A stretch of exposed β-strand poses two chemical problems for a binder: its backbone needs hydrogen-bond partners, and its aromatic and aliphatic side chains need a surface that fits around them. The target here is a Lactococcin 972 family bacteriocin from Corynebacterium mastitidis, and the binder is a nanobody. All structures and binding effects are computational estimates, and none has been tested by experiment.

Target sequence: MPTRRKIHRAFIASALSCALVTGGTASALAARVYVDGGTWDYGTNSTHVWSNYHHPSVRHATSAHGKFTAQSGCKGANQWANASAPQRPGVADQSYYRFC

Starting nanobody: QVQLVESGGGLVQAGGSLRLSCAASGSTSNVPFMGWYRQAPGKERELVAAINFRGLLFYADSVKGRFTISRDNAKNTVYLQMNSLKPEDTAVYYCNFDVLKSRGGGKMFERYWGKGTPVTVSS

Computed backbone of the complex, before any changes:
């Protein structure tokens, strides 16, 4: 779980402040961004795609679209919504969050 | 949809150079990451080099000092300049673009792959 961090001016621009993470068998591309008043932690590596979202005041959900669609279900305020799935070689994997 | 086309692969003697190109078509308005991977026969696909939209670079230890990744945002193209090639660099090279989209009150992140371009380095 990445550490929580508040950024007062977080918007689409901070979604591009990404850390490259290298793992044992493959590389990872991961990001933690502040968006729509919440924190979105998403990414892929050679084995998995994931999407985690936390919002302090609004109900929310995430999904990760790999070999199957993993869904967090709708979570209440101030709870993490988490989803992770095995990645698809040669096909676009997707990470998504929404309000509900 | 985004389609990626690699080019520039081929047969080269050890010590030689190749420049790979990967051009994207389709909707590519927000691409935070681009990269090159390679896969040799019988081995797992491995990251070779990556570049983010701000120019932050990553290289695998095996290619540092020999390979250079760059991007041309006007052409939606990422390049891999490969110098001082070794037989161990023989592989199929794949590019990827990671695309960020807005969707229905949220955001979506998608990872696209090219079809691959083979590189053979003979001794």
């Amino acid at each position: 779980m990445p550490t929580r961090r508040k950024i007062h001016r977080a918007f689409i621009a901070s979604a591009l402040s990404c850390a490259l993470v290298t793992g044992g068998t493959a590389s990872a591309l991961a990001a933690r961004v502040y968006v729509d008043g919440g924190t979105w932690d998403y990414g892929t590596n050679s084995t998995h795609v994931w999407s985690n979202y936390h919002h302090p005041s609004v109900r929310h959900a995430t999904s990760a679209h790999g070999k199957f669609t993993a869904q967090s279900g709708c979570k209440g305020a101030n709870q993490w919504a988490n989803a992770s799935a095995p990645q698809r070689p040669g096909v676009a994997d997707q990470s998504y969050y929404r309000f509900c | 949809q985004v389609q990626l086309v690699e080019s520039g692969g081929g047969l080269v003697q050890a010590g030689g150079s190749l420049r790979l190109s990967c051009a994207a078509s389709g909707s590519t308005s927000n691409v935070p990451f681009m990269g090159w991977y390679r896969q040799a026969p019988g081995k797992e696909r491995e990251l070779v080099a990556a570049i983010n939209f701000r120019g932050l670079l990553f290289y695998a230890d095996s290619v540092k000092g020999r390979f250079t990744i760059s991007r041309d945002n006007a052409k939606n193209t990422v390049y891999l300049q490969m110098n001082s090639l070794k037989p161990e660099d023989t592989a199929v090279y794949y590019c990827n673009f990671d695309v960020l989209k807005s969707r229905g009150g949220g955001k979506m992140f998608e990872r696209y792959w090219g079809k691959g371009t083979p590189v053979t380095v003979s001794s």

Numbering runs sequentially along each chain, without an antibody numbering scheme. At the outset, binder K107, F109 and R111 in CDR3 pair backbone to backbone with target Y97, S95 and D93, while binder F33 in CDR1 rests on target C18 and L20. Each candidate is made from and compared with the template, the best design so far. Substitutions always refer to the binder.

Problem: CDR3 F109 lies against target W40 and Y42, and R111 hydrogen-bonds to target T44. What follows from F109→L with R111→N?

Solution: Computed binding goes down, and the candidate cannot be placed reliably on the target. Both side chains shrink and may cover less surface, but their effects cannot be separated.

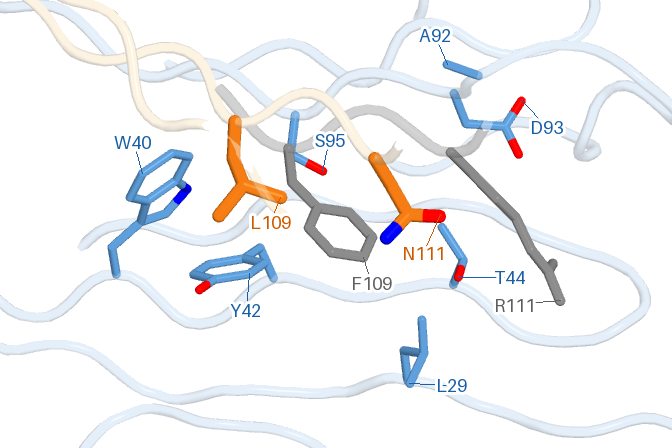
F109→L and R111→N beside target W40, Y42 and T44, with old side chains in gray, new ones in orange and target residues in blue. Only one of the repeated predictions is pictured each time, with dashes for its possible hydrogen bonds; the text goes by what most predictions agree on, which may be fewer bonds.

Problem: R111 also pairs with the backbone of target D93. How does R111→P fare?

Solution: It is predicted to be deleterious, and no dependable complex emerges. Proline lacks a backbone NH and restricts the chain, which probably disrupts the strand pairing.

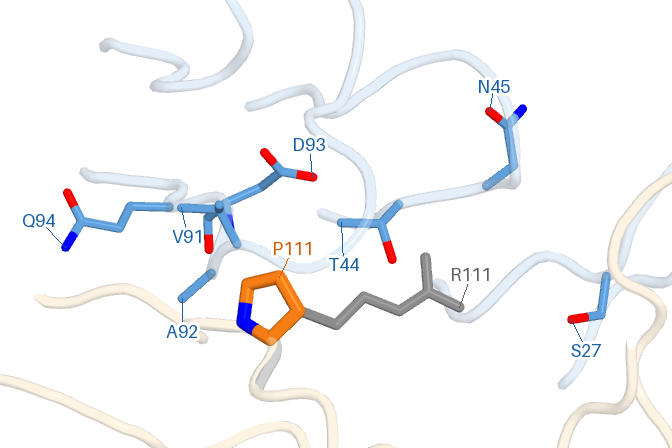
R111→P near target T44, D93 and Q94.

Problem: N52 in CDR2 only grazes target C18. What does N52→D do?

Solution: This is a predicted gain, and the candidate becomes the template. The nanobody repositions and D52 meets target L16, while binder F33 leaves target C18 and binder R103 leaves target Y96. No salt bridge appears, so the contacts do not explain why an acid helps.

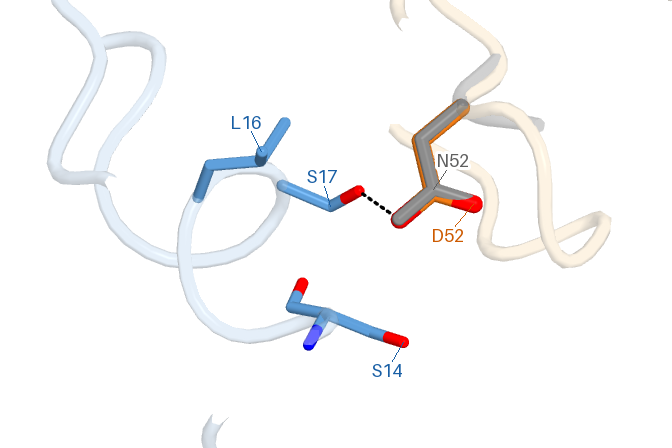
N52→D near target S14, L16 and S17.

Problem: In CDR2, R54 brushes target A13 and S14, and L56 has no consistent partner. What happens with R54→L and L56→I?

Solution: Computed binding goes down sharply, and the model finds no trustworthy placement. Lost charge or a changed loop shape could be responsible, since the old contacts seem too sparse to account for it.

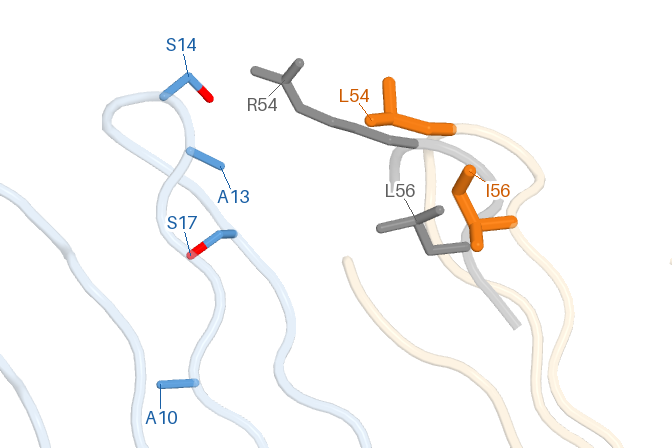
R54→L and L56→I near target A13, S14 and S17.

Problem: In this template, CDR2 F58 has no lasting contact, while R111 hydrogen-bonds to target T44 and the backbones of L29 and D93. What comes of F58→L with R111→H?

Solution: The candidate is predicted to bind far better and is carried forward. L58 reaches target L16. H111 keeps the D93 pairing, nestles among target Y42, T44 and Q94, and hydrogen-bonds to S95. Binder R45 also gains a backbone hydrogen bond to target S27. A compact polar ring plausibly suits this partly aromatic site, although either substitution may drive the gain.

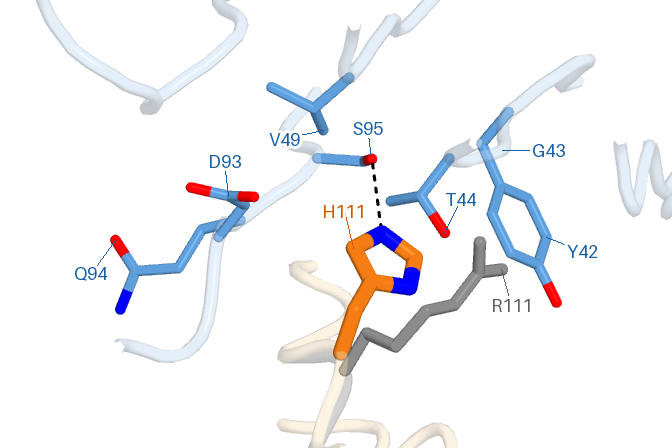
R111→H among target Y42, T44, Q94 and S95.

Problem: R54 skims target S14, and CDR3 G106 skims target Y97 and R98. What is the effect of R54→N with G106→M?

Solution: The predicted loss is large, with no credible bound arrangement. The arginine may matter, or methionine may deny the loop a shape that glycine allows.

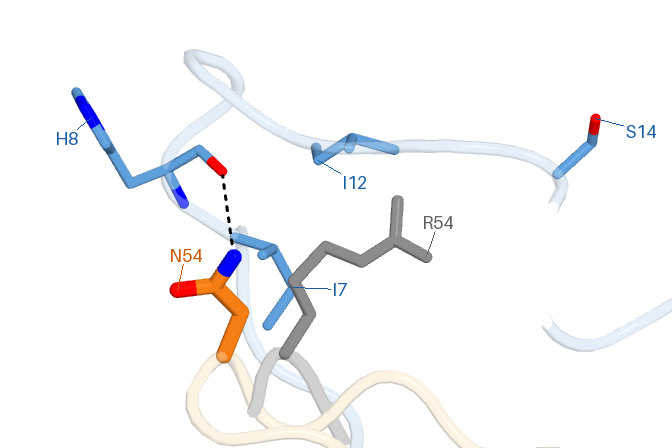
R54→N near target I12 and S14.

Problem: The backbone of CDR3 G104 hydrogen-bonds to target Y96, and H111 sits among target Y42, T44 and Q94. How do G104→P and H111→D perform?

Solution: The candidate is predicted to bind much worse, and its position is uncertain. Proline may distort the loop, and aspartate may bring an unwelcome charge close to target D93.

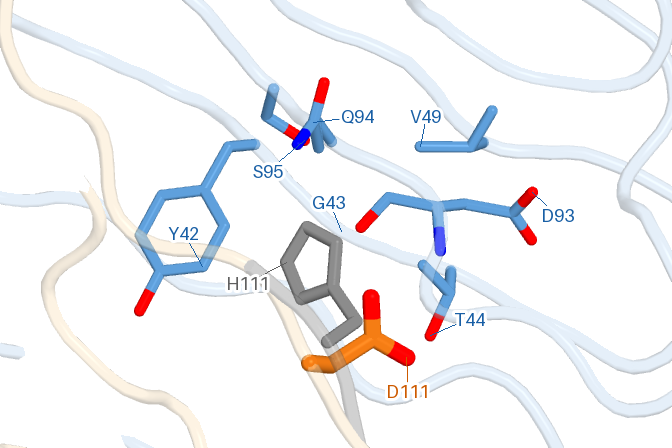
H111→D near target Y42, T44, D93 and S95.

Problem: H111 hydrogen-bonds to target S95, and its neighbor Y112 leans on target A92. What results from H111→I with Y112→N?

Solution: Computed binding goes down. In an altered orientation, I111 keeps the D93 pairing and touches target Y42, G43 and T44, but its hydrocarbon side chain cannot bond to S95. N112 hardly reaches A92. Binder F33 also leaves target L16, and these losses seem to outweigh a new hydrogen bond from binder D98 to target Y42.

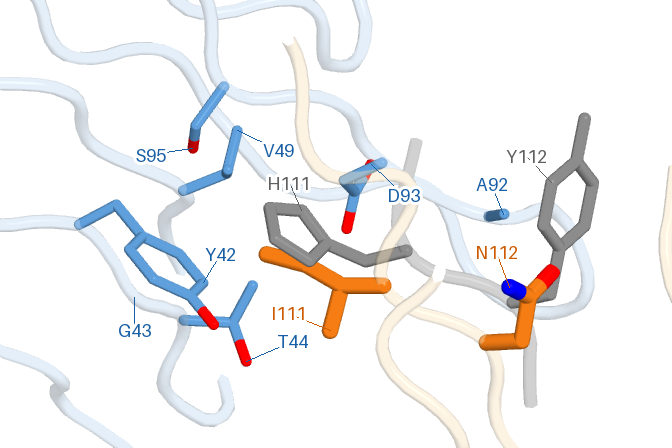
H111→I and Y112→N beside target Y42, T44, A92 and S95.

Problem: L58 touches target L16, and H111 contacts target Y42, T44 and Q94. What do L58→I and H111→W bring?

Solution: They bring a large predicted loss. W111 spreads over more of the target but lacks the hydrogen bonds to D93 and S95. The nanobody moves, I58 lands on target T22, and binder F33 loses target L16. The larger ring may be displacing the interface, though isoleucine could contribute.

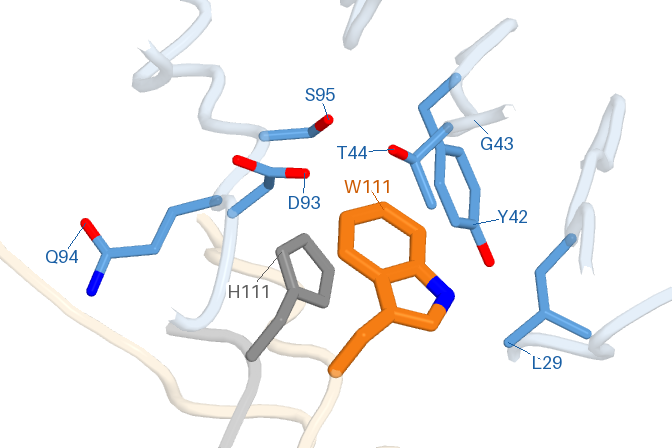
H111→W among target L29, Y42, D93 and S95.

Problem: CDR3 S102 has no regular partner, while F109 lies against target W40 and Y42. How does S102→Q with F109→V compare?

Solution: The pair is predicted to be beneficial and joins the template. V109 keeps both aromatic neighbors and the backbone bond to target S95, while Q102 remains unengaged. H111 adds target G43, and binder R45 loses its bond to target S27. Valine favors β-strands and may steady the pairing, but its contribution is not isolated.

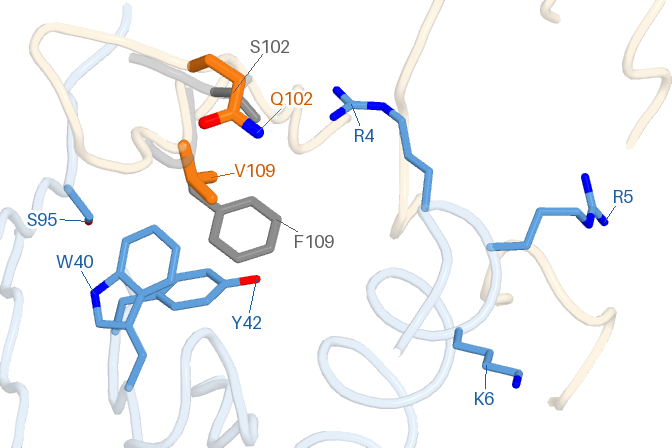
F109→V and S102→Q, with target W40, Y42 and S95.

Problem: CDR3 E110 touches and hydrogen-bonds to target Q94. What does E110→D change?

Solution: It is predicted to be neutral, so the template keeps glutamate. D110 preserves both interactions, suggesting that either acid can reach Q94. An added backbone bond between binder G105 and target F99 brings no clear benefit.

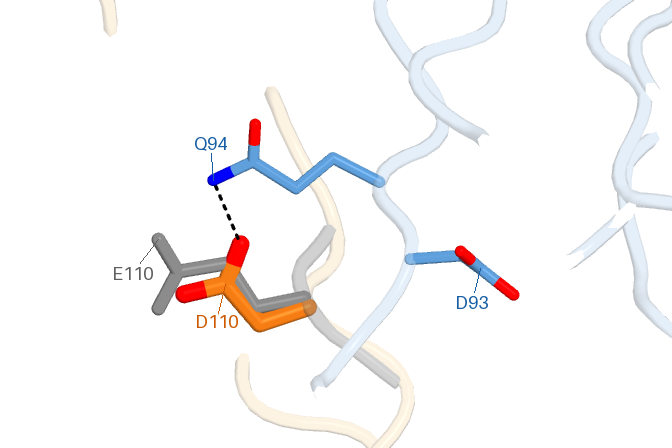
E110→D beside target D93 and Q94.

Problem: In CDR1, P32 touches target F11, and F33 touches target L16 and L29. CDR3 G105 grazes target R98 and F99. What follows from P32→L, F33→I and G105→N?

Solution: Computed binding goes up, and all three are kept. L32 meets target Y42, I33 retains L16 and L29, and N105 hydrogen-bonds to the F99 backbone. Binder R54, L58 and D98 gain contacts with target A15, C18 and Y42, respectively, while binder G104 loses its bond to target Y96. The aliphatic pair may seat CDR1 more snugly, but no single substitution can be credited.

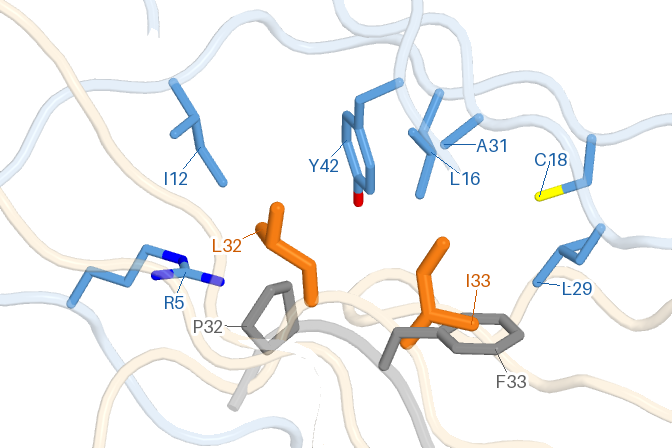
P32→L and F33→I near target L16, L29 and Y42.

Problem: D52 rests against target L16. What happens with D52→K?

Solution: The candidate is predicted to bind worse. K52 finds no stable partner, and the nanobody tilts away from its earlier contacts: binder I33, R54 and L58 lose target L16, A15 and C18, although binder Y37 gains target L29. Lysine's length or positive charge probably unsettles this patch.

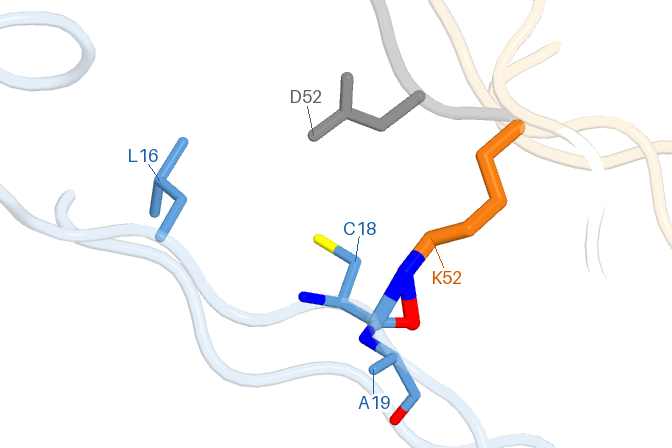
D52→K near target L16 and C18.

Problem: G106 lightly touches target Y96, Y97 and R98. How does G106→L fare?

Solution: This is a predicted loss. L106 does contact Y96 and R98, but the binder settles differently, with I33 trading target L16 and L29 for C18 and L20, and D52 leaving L16. A side chain here may pull the rest of the interface out of register.

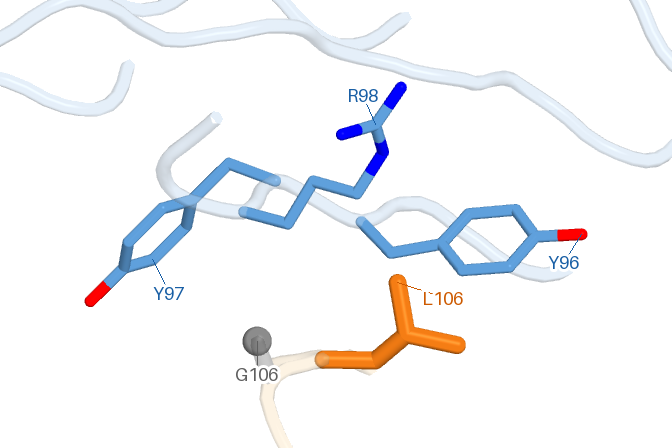
G106→L beside target Y96, Y97 and R98.

Problem: H111 now contacts target Y42, G43, T44 and Q94. What does H111→W do on its own?

Solution: It is predicted to be strongly deleterious. W111 keeps the hydrogen bonds to D93 and S95 but loses Q94, and as the binder moves, its R54 leaves target A15. With both bonds intact, excess bulk is the likelier cause, which also fits the earlier tryptophan candidate.

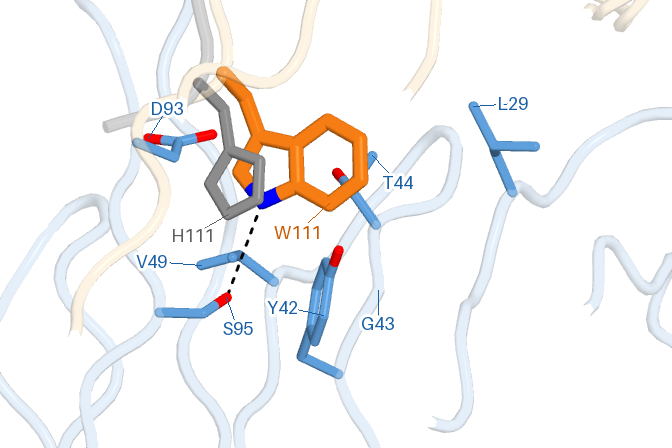
H111→W among target Y42, T44, D93 and S95.

Problem: G106 skirts target Y96 through R98, and E110 hydrogen-bonds to target Q94. What comes of G106→S with E110→G?

Solution: Computed binding goes down steeply. S106 touches Y96, but G110 loses the Q94 bond, and binder D52, R54 and L58 lose contacts with target L16, A15 and C18. Moving glycine's flexibility from the loop into the paired strand may be costly, though the two effects remain entangled.

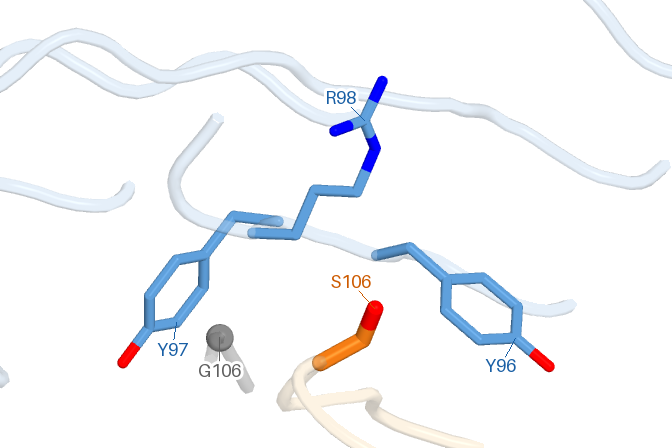
G106→S beside target Y96, Y97 and R98.

The best design carries P32→L, F33→I, N52→D, F58→L, S102→Q, G105→N, F109→V and R111→H. It has a confidently modeled interface and is predicted to bind far better than the starting nanobody.

Final nanobody: QVQLVESGGGLVQAGGSLRLSCAASGSTSNVLIMGWYRQAPGKERELVAAIDFRGLLLYADSVKGRFTISRDNAKNTVYLQMNSLKPEDTAVYYCNFDVLKQRGNGKMVEHYWGKGTPVTVSS

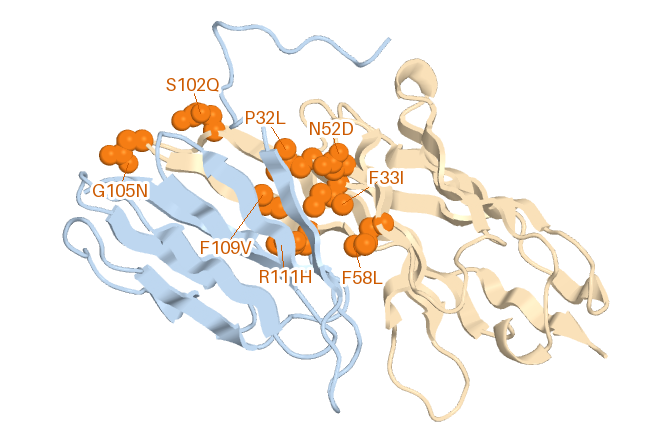
The final complex, with the target in pale blue, the binder in pale orange and side chains that differ from the start as orange spheres.

The predictions favor a CDR3 strand whose positions 107, 109 and 111 pair with target Y97, S95 and D93. Along it, binder K107 lies against target W40 and forms a salt bridge with D36, M108 covers target Q94 and Y96, and valine suffices at 109 beside target W40 and Y42. Either acid serves at 110, while 111 does best with histidine, a compact ring that can hydrogen-bond.

Away from that strand, the favored design places aliphatic side chains at 32, 33 and 58 against target Y42, L16, L29 and C18. Aspartate at 52 and arginine at 54 sit by target L16, although arginine's importance rests only on paired substitutions.

The predictions argue against proline or tryptophan at 111, lysine at 52 and replacing glycine at 106, where leucine is the only substitution tried alone. On this target, extra local contact appears to be a poor bargain when it disturbs the fit elsewhere.